Our target is enamine/imine deaminase: MSDFSIVLTKDAPAPVGPYSQAIKTPSAIYCSGQIPLTPEGTLLEGTIGELTEQCCKNLSAVLKEAGSSIQKVVKVNIFLASMDDFAAMNVEYEKWFTHKPARSCVAVKTLPKNVTVEIEAIALP

Our starting nanobody, numbered sequentially along its chain, is: EVQLVESGGGLVKPGGSLRLSCAASGFTFSYYTMAWFRQAPGKEREFVSKIFRSGTTYYADSVKGRFTISRDNAKNSLYLQMNSLRAEDTAVYYCARREVYDDKPRNIWGQGTLVTVSS

In silico complex, binder last:
């Protein structure tokens, strides 16, 4: 008996490597990090707020497919290319995560495709 | 497939106005930064204006105050209002969808519409 299922939706970017959009278990949904790709697989040019918005839209689509929602997220990790973007990222982020889940936010040396923001989440079913 | 079709070009006298349109299809228009570029005879294609999906706009110095970029996401359309036209504005004007590829901006181009500013 399998205790997990693979989550896949065309309303979020297709996986571009050896990972699933999310893994659903009886107790939690583990979402892979989202970068500012469109569902068509195109990397956006935009402000950090617009790039953050796309990450959140992608997470929302994955969570919907899993039978959950952004409002059921309990943990978020945010990876930035620079903490200079922290305030502007937060302006968009808070529109999505109004319930204030647990969070870490850090700057990293490099992100996939040299993007400026990546967001991952863990949610309840 | 991505398609961008410009229209609204033509012959206009100096000081006149034109409004260019770009009809987009084959992608989700509201996701993307859109831009206008132009190419005068014998010159390289140059940036004119861009508009982010948020509505924030940028203009080349040579057109600032005379040209206005806008978008209508419901109609999948991009516009360029060109006022106080000058002979040096004569060019083929291209609509572009902006993206990032290999860490650099990339344009997906339309076919262009000719604007001629002449007496």
């Amino acid at each position: 008996m399998s205790d997990f299922s693979i989550v896949l939706t065309k309303d979020a970017p297709a996986p571009v490597g050896p990972y699933s959009q999310a893994i659903k278990t009886p107790s939690a949904i583990y979402c892979s990090g989202q970068i500012p790709l469109t569902p068509e697989g195109t990397l956006l040019e935009g402000t950090i707020g617009e790039l953050t918005e796309q990450c959140c839209k992608n997470l929302s689509a994955v969570l919907k497919e899993a039978g959950s929602s952004i409002q059921k997220v309990v943990k978020v990790n945010i990876f930035l290319a620079s903490m200079d973007d922290f305030a502007a990222m937060n302006v968009e982020y808070e529109k999505w995560f109004t319930h204030k889940p647990a969070r870490s936010c850090v700057a990293v040396k490099t992100l996939p495709k040299n993007v400026t923001v990546e967001i991952e989440a863990i949610a309840l079913p | 497939e991505v398609q961008l079709v410009e229209s609204g070009g033509g012959l206009v006298k100096p000081g006149g106005s034109l409004r260019l349109s770009c009809a987009a299809s084959g992608f989700t228009f509201s996701y993307y930064t859109m831009a206008w570029f132009r190419q005068a005879p014998g010159k390289e294609r140059e940036f004119v204006s861009k508009i982010f999906r948020s509505g924030t706009t940028y203009y080349a110095d040579s057109v600032k105050g005379r040209f206005t970029i806008s978008r209508d996401n419901a109609k999948n359309s991009l516009y360029l209002q060109m006022n106080s036209l000058r002979a040096e504005d004569t060019a083929v004007y291209y609509c572009a969808r902006r993206e990032v590829y290999d860490d650099k901006p990339r344009n997906i181009w339309g076919q262009g519409t000719l604007v001629t500013v002449s007496s």

Every structure and binding outcome here is a computational estimate, and none has been measured.

We begin with histidine in place of the binder's Tyr31, in CDR1. Predicted engagement of the target wanes sharply. The tyrosine rests against the target's Thr38 and Pro39, whereas the histidine variant has no reliable placement. A smaller, more polar ring may cover that loop poorly. The starting design remains our reference, the best so far.

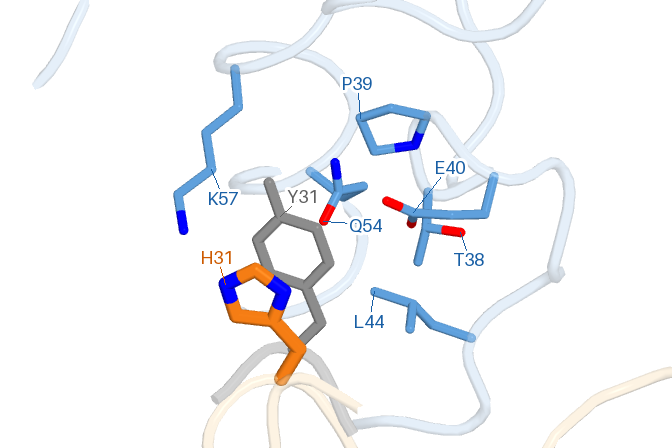
Histidine in place of binder Tyr31 near target Thr38 and Pro39, with the old side chain gray, the new one orange and target residues blue. In every panel, a dashed line is a polar contact in that particular model; the text counts only contacts that most of the models share.

Next comes histidine in place of the binder's Lys50, in CDR2. Relative to the reference, this seems to strongly disfavor the modelled complex. Lysine forms a salt bridge with the target's Glu45, and with histidine no dependable pose emerges. Being shorter and mostly uncharged, histidine probably cannot replace that pairing, so lysine stays.

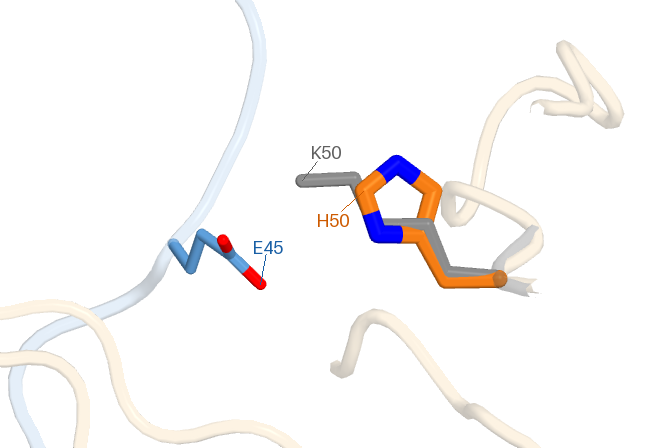
Histidine in place of binder Lys50, overlaid on the reference pose beside target Glu45.

Now take methionine in place of the binder's Val100, in CDR3. This variant is expected to gain affinity. The backbone hydrogen bond to the target's Leu43 survives, while packing shifts from target Leu43 and Glu45 to Leu44 and Glu45. The binder's Thr28 and Tyr32 also gain hydrogen bonds to target Glu40. A longer, flexible hydrophobic side chain may fit this loop better. This becomes the reference.

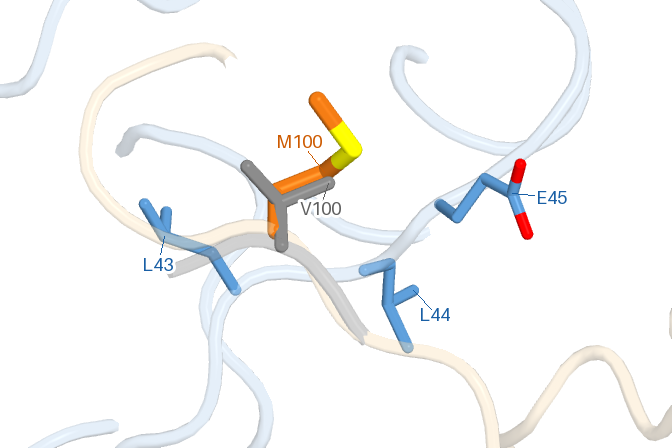
Methionine in place of binder Val100, with target Leu43, Leu44 and Glu45.

With lysine in place of the binder's Phe52, in CDR2, modelling suggests much poorer binding. The phenyl ring lies against the target's Thr47 and Glu50, and the lysine variant cannot be placed with confidence. Even beside an acid, a broad ring apparently serves better than a positive charge. We keep phenylalanine.

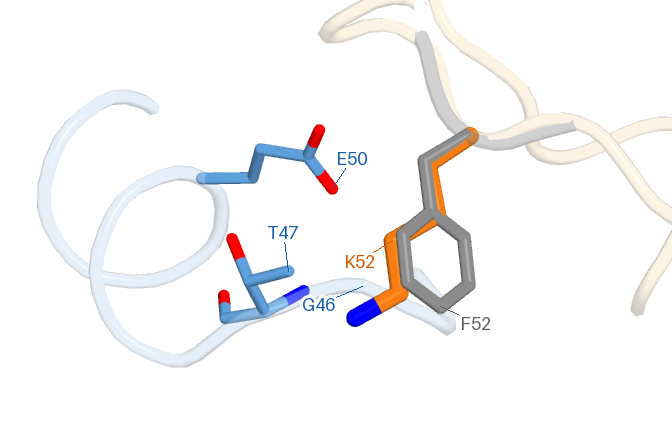
Lysine in place of binder Phe52, overlaid on the reference pose near target Gly46, Thr47 and Glu50.

The next variant combines tryptophan in place of the binder's Tyr32, glycine in place of Arg53 and aspartate in place of Met100. Predicted affinity worsens greatly. In the reference, Tyr32 hydrogen-bonds to target Thr38 and Glu40, Arg53 forms a salt bridge with target Glu53, and Met100 touches target Leu44 and Glu45. The variant has no trustworthy pose, and we cannot single out a mutation to blame. None is retained.

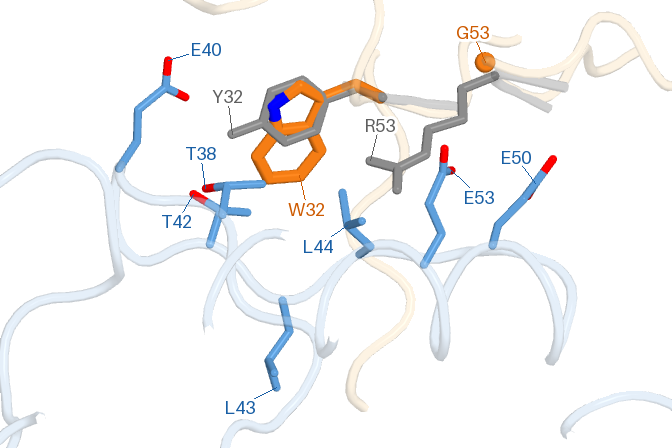
Tryptophan in place of binder Tyr32 and glycine in place of Arg53, overlaid on the reference pose near target Thr38, Glu40, Glu50 and Glu53.

With asparagine in place of the binder's Asp103, in CDR3, computed engagement strengthens. Both residues lean on the target's Asn114, so the contacts do not explain the gain, though shedding a negative charge may help against this acidic site. We carry asparagine forward.

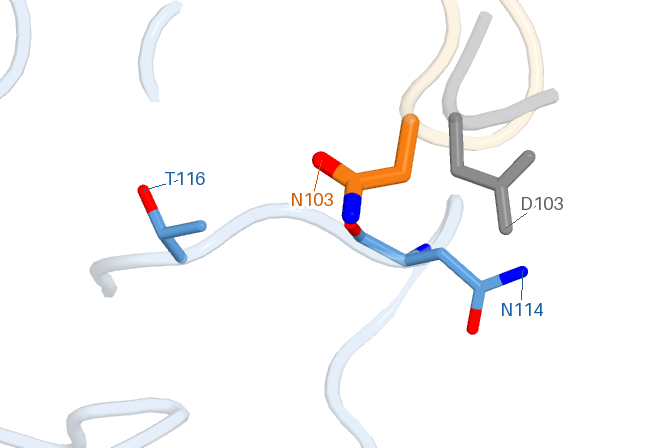
Asparagine in place of binder Asp103, with target Asn114 and Thr116.

Lysine in place of the binder's Ser54, in CDR2, seems to leave predicted complex formation about the same. Lysine gains salt bridges to the target's Glu53 and Glu92, but gives up serine's side-chain hydrogen bond to target Glu50 and approaches the like charge of target Lys95. The binder's Tyr31 also loses contact with target Glu40. These effects may cancel, and the reference stands.

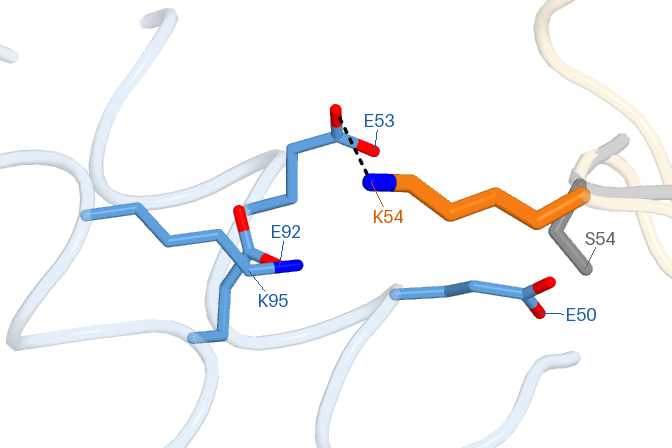
Lysine in place of binder Ser54, with target Glu50, Glu53, Glu92 and Lys95.

Now pair lysine in place of the binder's Ser54 with glycine in place of Asn103. This variant is predicted to gain affinity. Lysine makes the contacts we just saw, while glycine only grazes the target's Lys113 and Asn114. Since lysine alone changes little, glycine appears to make the difference, at least in its company, perhaps by letting CDR3 settle more easily. Both mutations enter the reference.

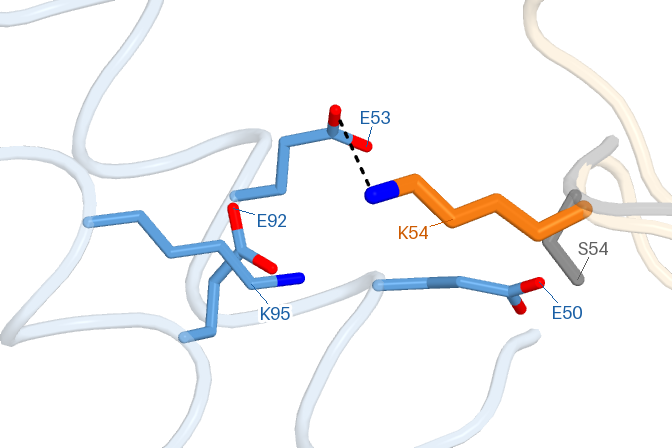
Lysine in place of binder Ser54 in the paired variant, near target Glu50, Glu53, Glu92 and Lys95.

For asparagine in place of the binder's Glu99, in CDR3, the calculation suggests poorer binding. Either side chain touches the target's Thr42, so the local contacts say little. Farther away, the backbone of binder Thr28 loses its hydrogen bond to target Glu40, which may contribute. Glutamate stays.

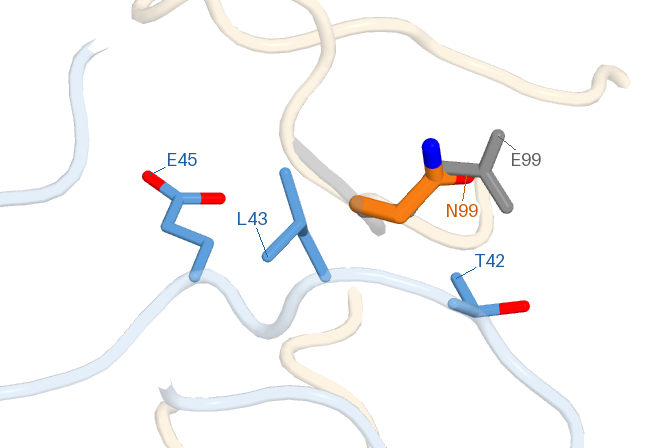
Asparagine in place of binder Glu99, with target Thr42, Leu43 and Glu45.

What about aspartate in place of the same Glu99? Predicted affinity worsens here too. The charge and the contact with target Thr42 are both preserved, so neither explains it. Both replacements are shorter than glutamate, which suggests that reach matters. The reference is unchanged.

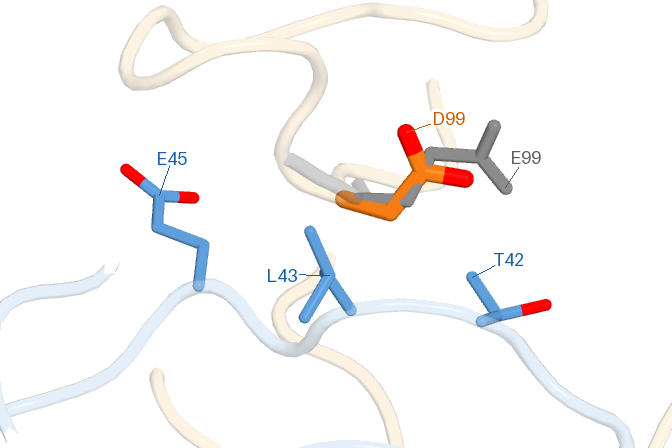
Aspartate in place of binder Glu99, with target Thr42, Leu43 and Glu45.

Next we have histidine in place of the binder's Lys54, serine in place of Thr56 and glutamate in place of Tyr101. Modelled engagement intensifies. Histidine trades lysine's salt bridges for packing and a hydrogen bond with target Glu53, and the close approach of like charges at target Lys95 disappears. Binder positions 56 and 101 make no lasting contact before or after. Elsewhere, binder Thr28 loses its hydrogen bonds to target Glu40, as does binder Tyr32 its bond to target Thr38. Histidine may suit the helix better, but the three mutations cannot be separated, and all join the reference.

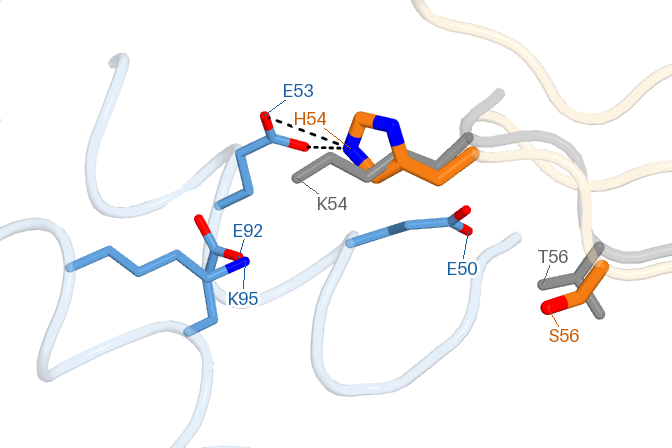
Histidine in place of binder Lys54 and serine in place of Thr56, with target Glu50, Glu53, Glu92 and Lys95.

Relative to that reference, leucine in place of the binder's Thr33, in CDR1, leaves predicted binding essentially unaffected. Threonine's hydrogen bond to the backbone of target Glu45 is lost, but leucine still sits against that residue. The bond therefore looks dispensable, although with nothing gained we keep threonine.

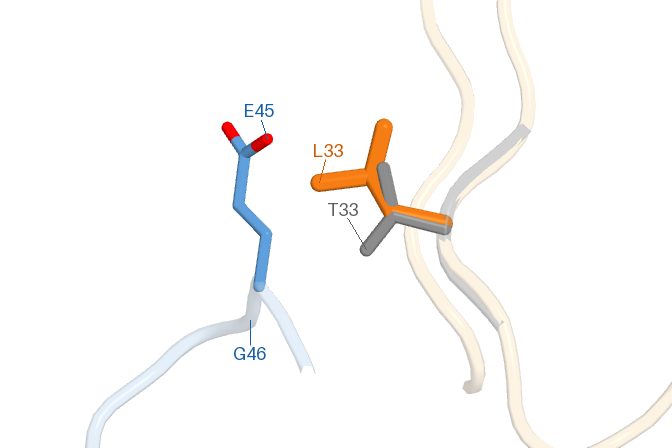
Leucine in place of binder Thr33, with target Glu45 and Gly46.

With tryptophan in place of its Arg53, in CDR2, the binder is expected to lose a great deal of affinity. Arginine lies along a target helix, touching Glu50, pairing with Glu53 and hydrogen-bonding to Gln54. The tryptophan variant finds no convincing pose, plausibly because a bulky, neutral ring cannot reproduce those polar contacts. Arginine remains.

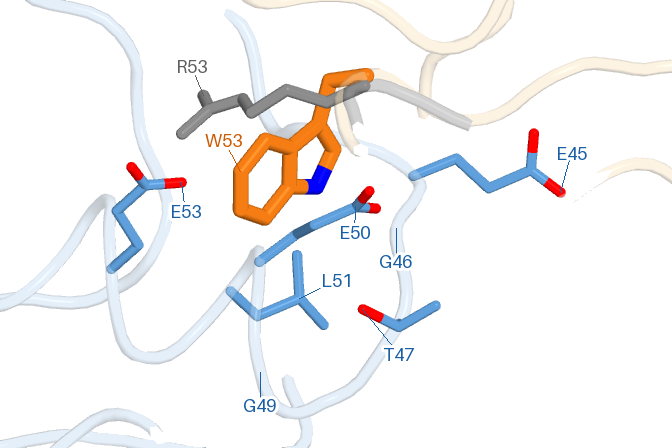
Tryptophan in place of binder Arg53, overlaid on the reference pose near target Thr47, Glu50 and Glu53.

Modelling phenylalanine in place of the binder's Asp102, in CDR3, suggests roughly unchanged binding. Aspartate hydrogen-bonds to the target's Asn114. Phenylalanine bonds to it through the backbone and also rests on target Lys113. That looks like an even trade, and the reference holds.

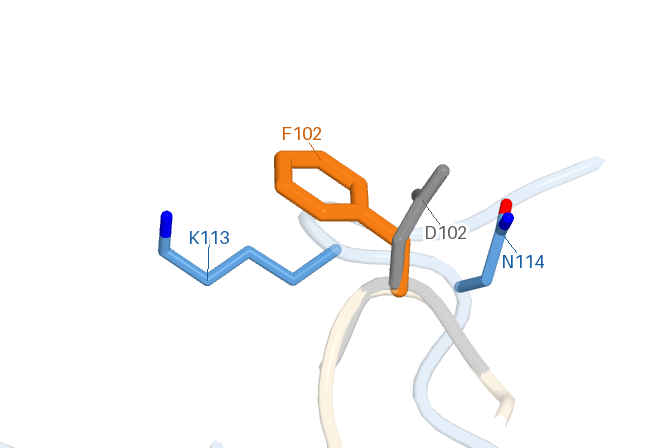
Phenylalanine in place of binder Asp102, with target Lys113 and Asn114.

Then comes serine in place of the binder's Arg98, also in CDR3. Computed affinity worsens. Arginine lies against the target's Glu45 and forms a salt bridge with it, whereas serine hardly reaches it. Binder Thr28 and Tyr32 regain hydrogen bonds to target Glu40 and Thr38, apparently without making up the loss. We keep arginine.

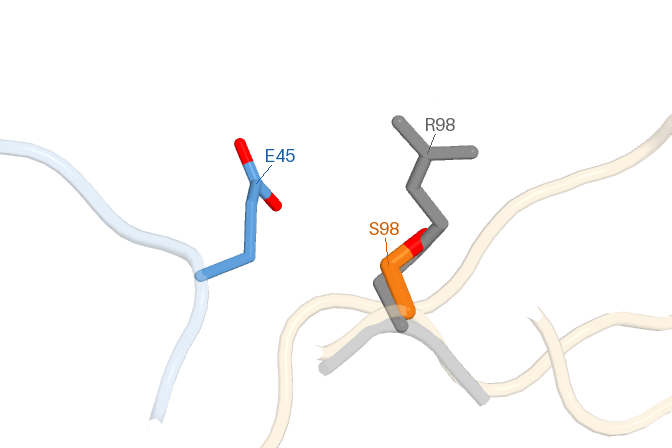
Serine in place of binder Arg98, with target Glu45.

Consider arginine in place of the binder's Tyr31 together with aspartate in place of Glu99. Predicted engagement falls steeply. On the target, arginine keeps contact with Thr38, exchanges Pro39 for Leu44 and adds a salt bridge to Glu40, while aspartate still touches Thr42. Aspartate is unfavorable alone in an earlier reference, so losing the ring against Pro39 may be only part of the cost. Neither mutation is kept.

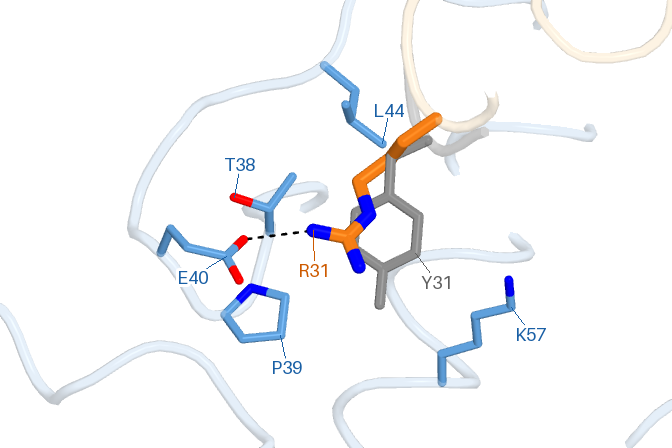
Arginine in place of binder Tyr31, with target Thr38, Pro39, Glu40 and Leu44.

Arginine in place of the binder's Thr33 seems to strongly disfavor the predicted complex. It forms salt bridges with target Glu45 and Glu50, but threonine's hydrogen bond goes, binder Lys50 loses its own bridge to Glu45, and binder Phe52 loses contact with target Gly46 and Thr47. Since leucine drops the same hydrogen bond harmlessly, disruption of these neighbors is the likelier cause. Threonine stays.

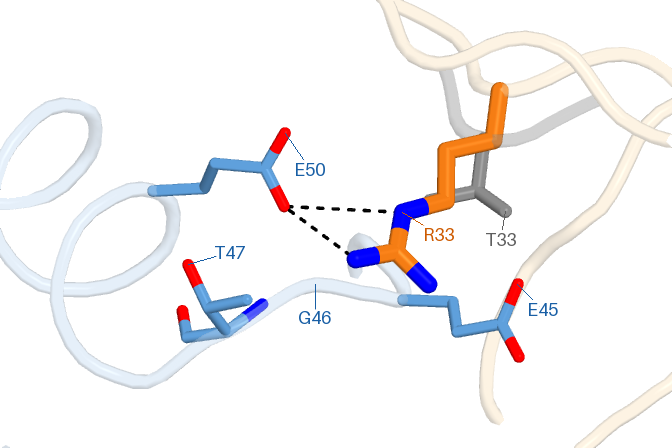
Arginine in place of binder Thr33, with target Glu45, Gly46, Thr47 and Glu50.

The best design overall carries His54, Ser56, Met100, Glu101 and Gly103. Its interface is confidently modelled, and it is predicted to bind far better than the start: EVQLVESGGGLVKPGGSLRLSCAASGFTFSYYTMAWFRQAPGKEREFVSKIFRHGSTYYADSVKGRFTISRDNAKNSLYLQMNSLRAEDTAVYYCARREMEDGKPRNIWGQGTLVTVSS

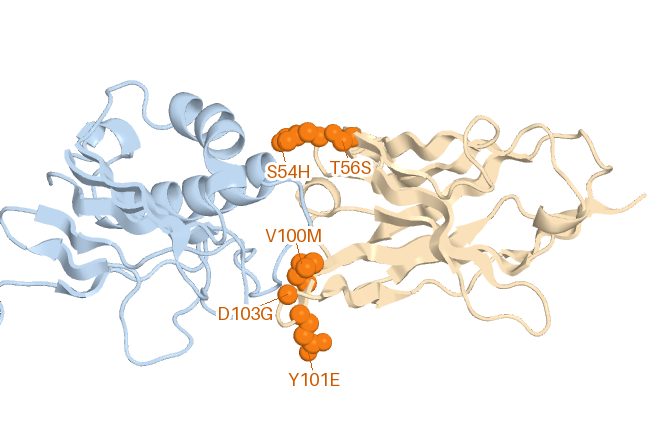
The whole final complex, with the target pale blue, the binder pale orange and side chains that differ from the start as orange spheres.

So what does this target want? The predictions favor well-placed positive charges, with binder Lys50 and Arg98 meeting target Glu45, and binder Arg53 meeting target Glu53. They favor aromatic rings at binder positions 31 and 52, against the target's Pro39 and Thr47 respectively. In CDR3 they prefer full-length glutamate at 99 and hydrophobic methionine at 100, along the target loop from Thr42 to Glu45. Histidine at binder position 54 and glycine at 103 do well in the combinations tried, and position 102 tolerates a ring as well as an acid.

The predictions discourage shortening the binder's Arg98 or Glu99, replacing its Lys50 or Arg53 with neutral rings, and trading its Tyr31 or Phe52 for more polar side chains. They also warn against adding positive charge wherever an acid is near, because a new salt bridge can cost more than it brings when it displaces contacts already there.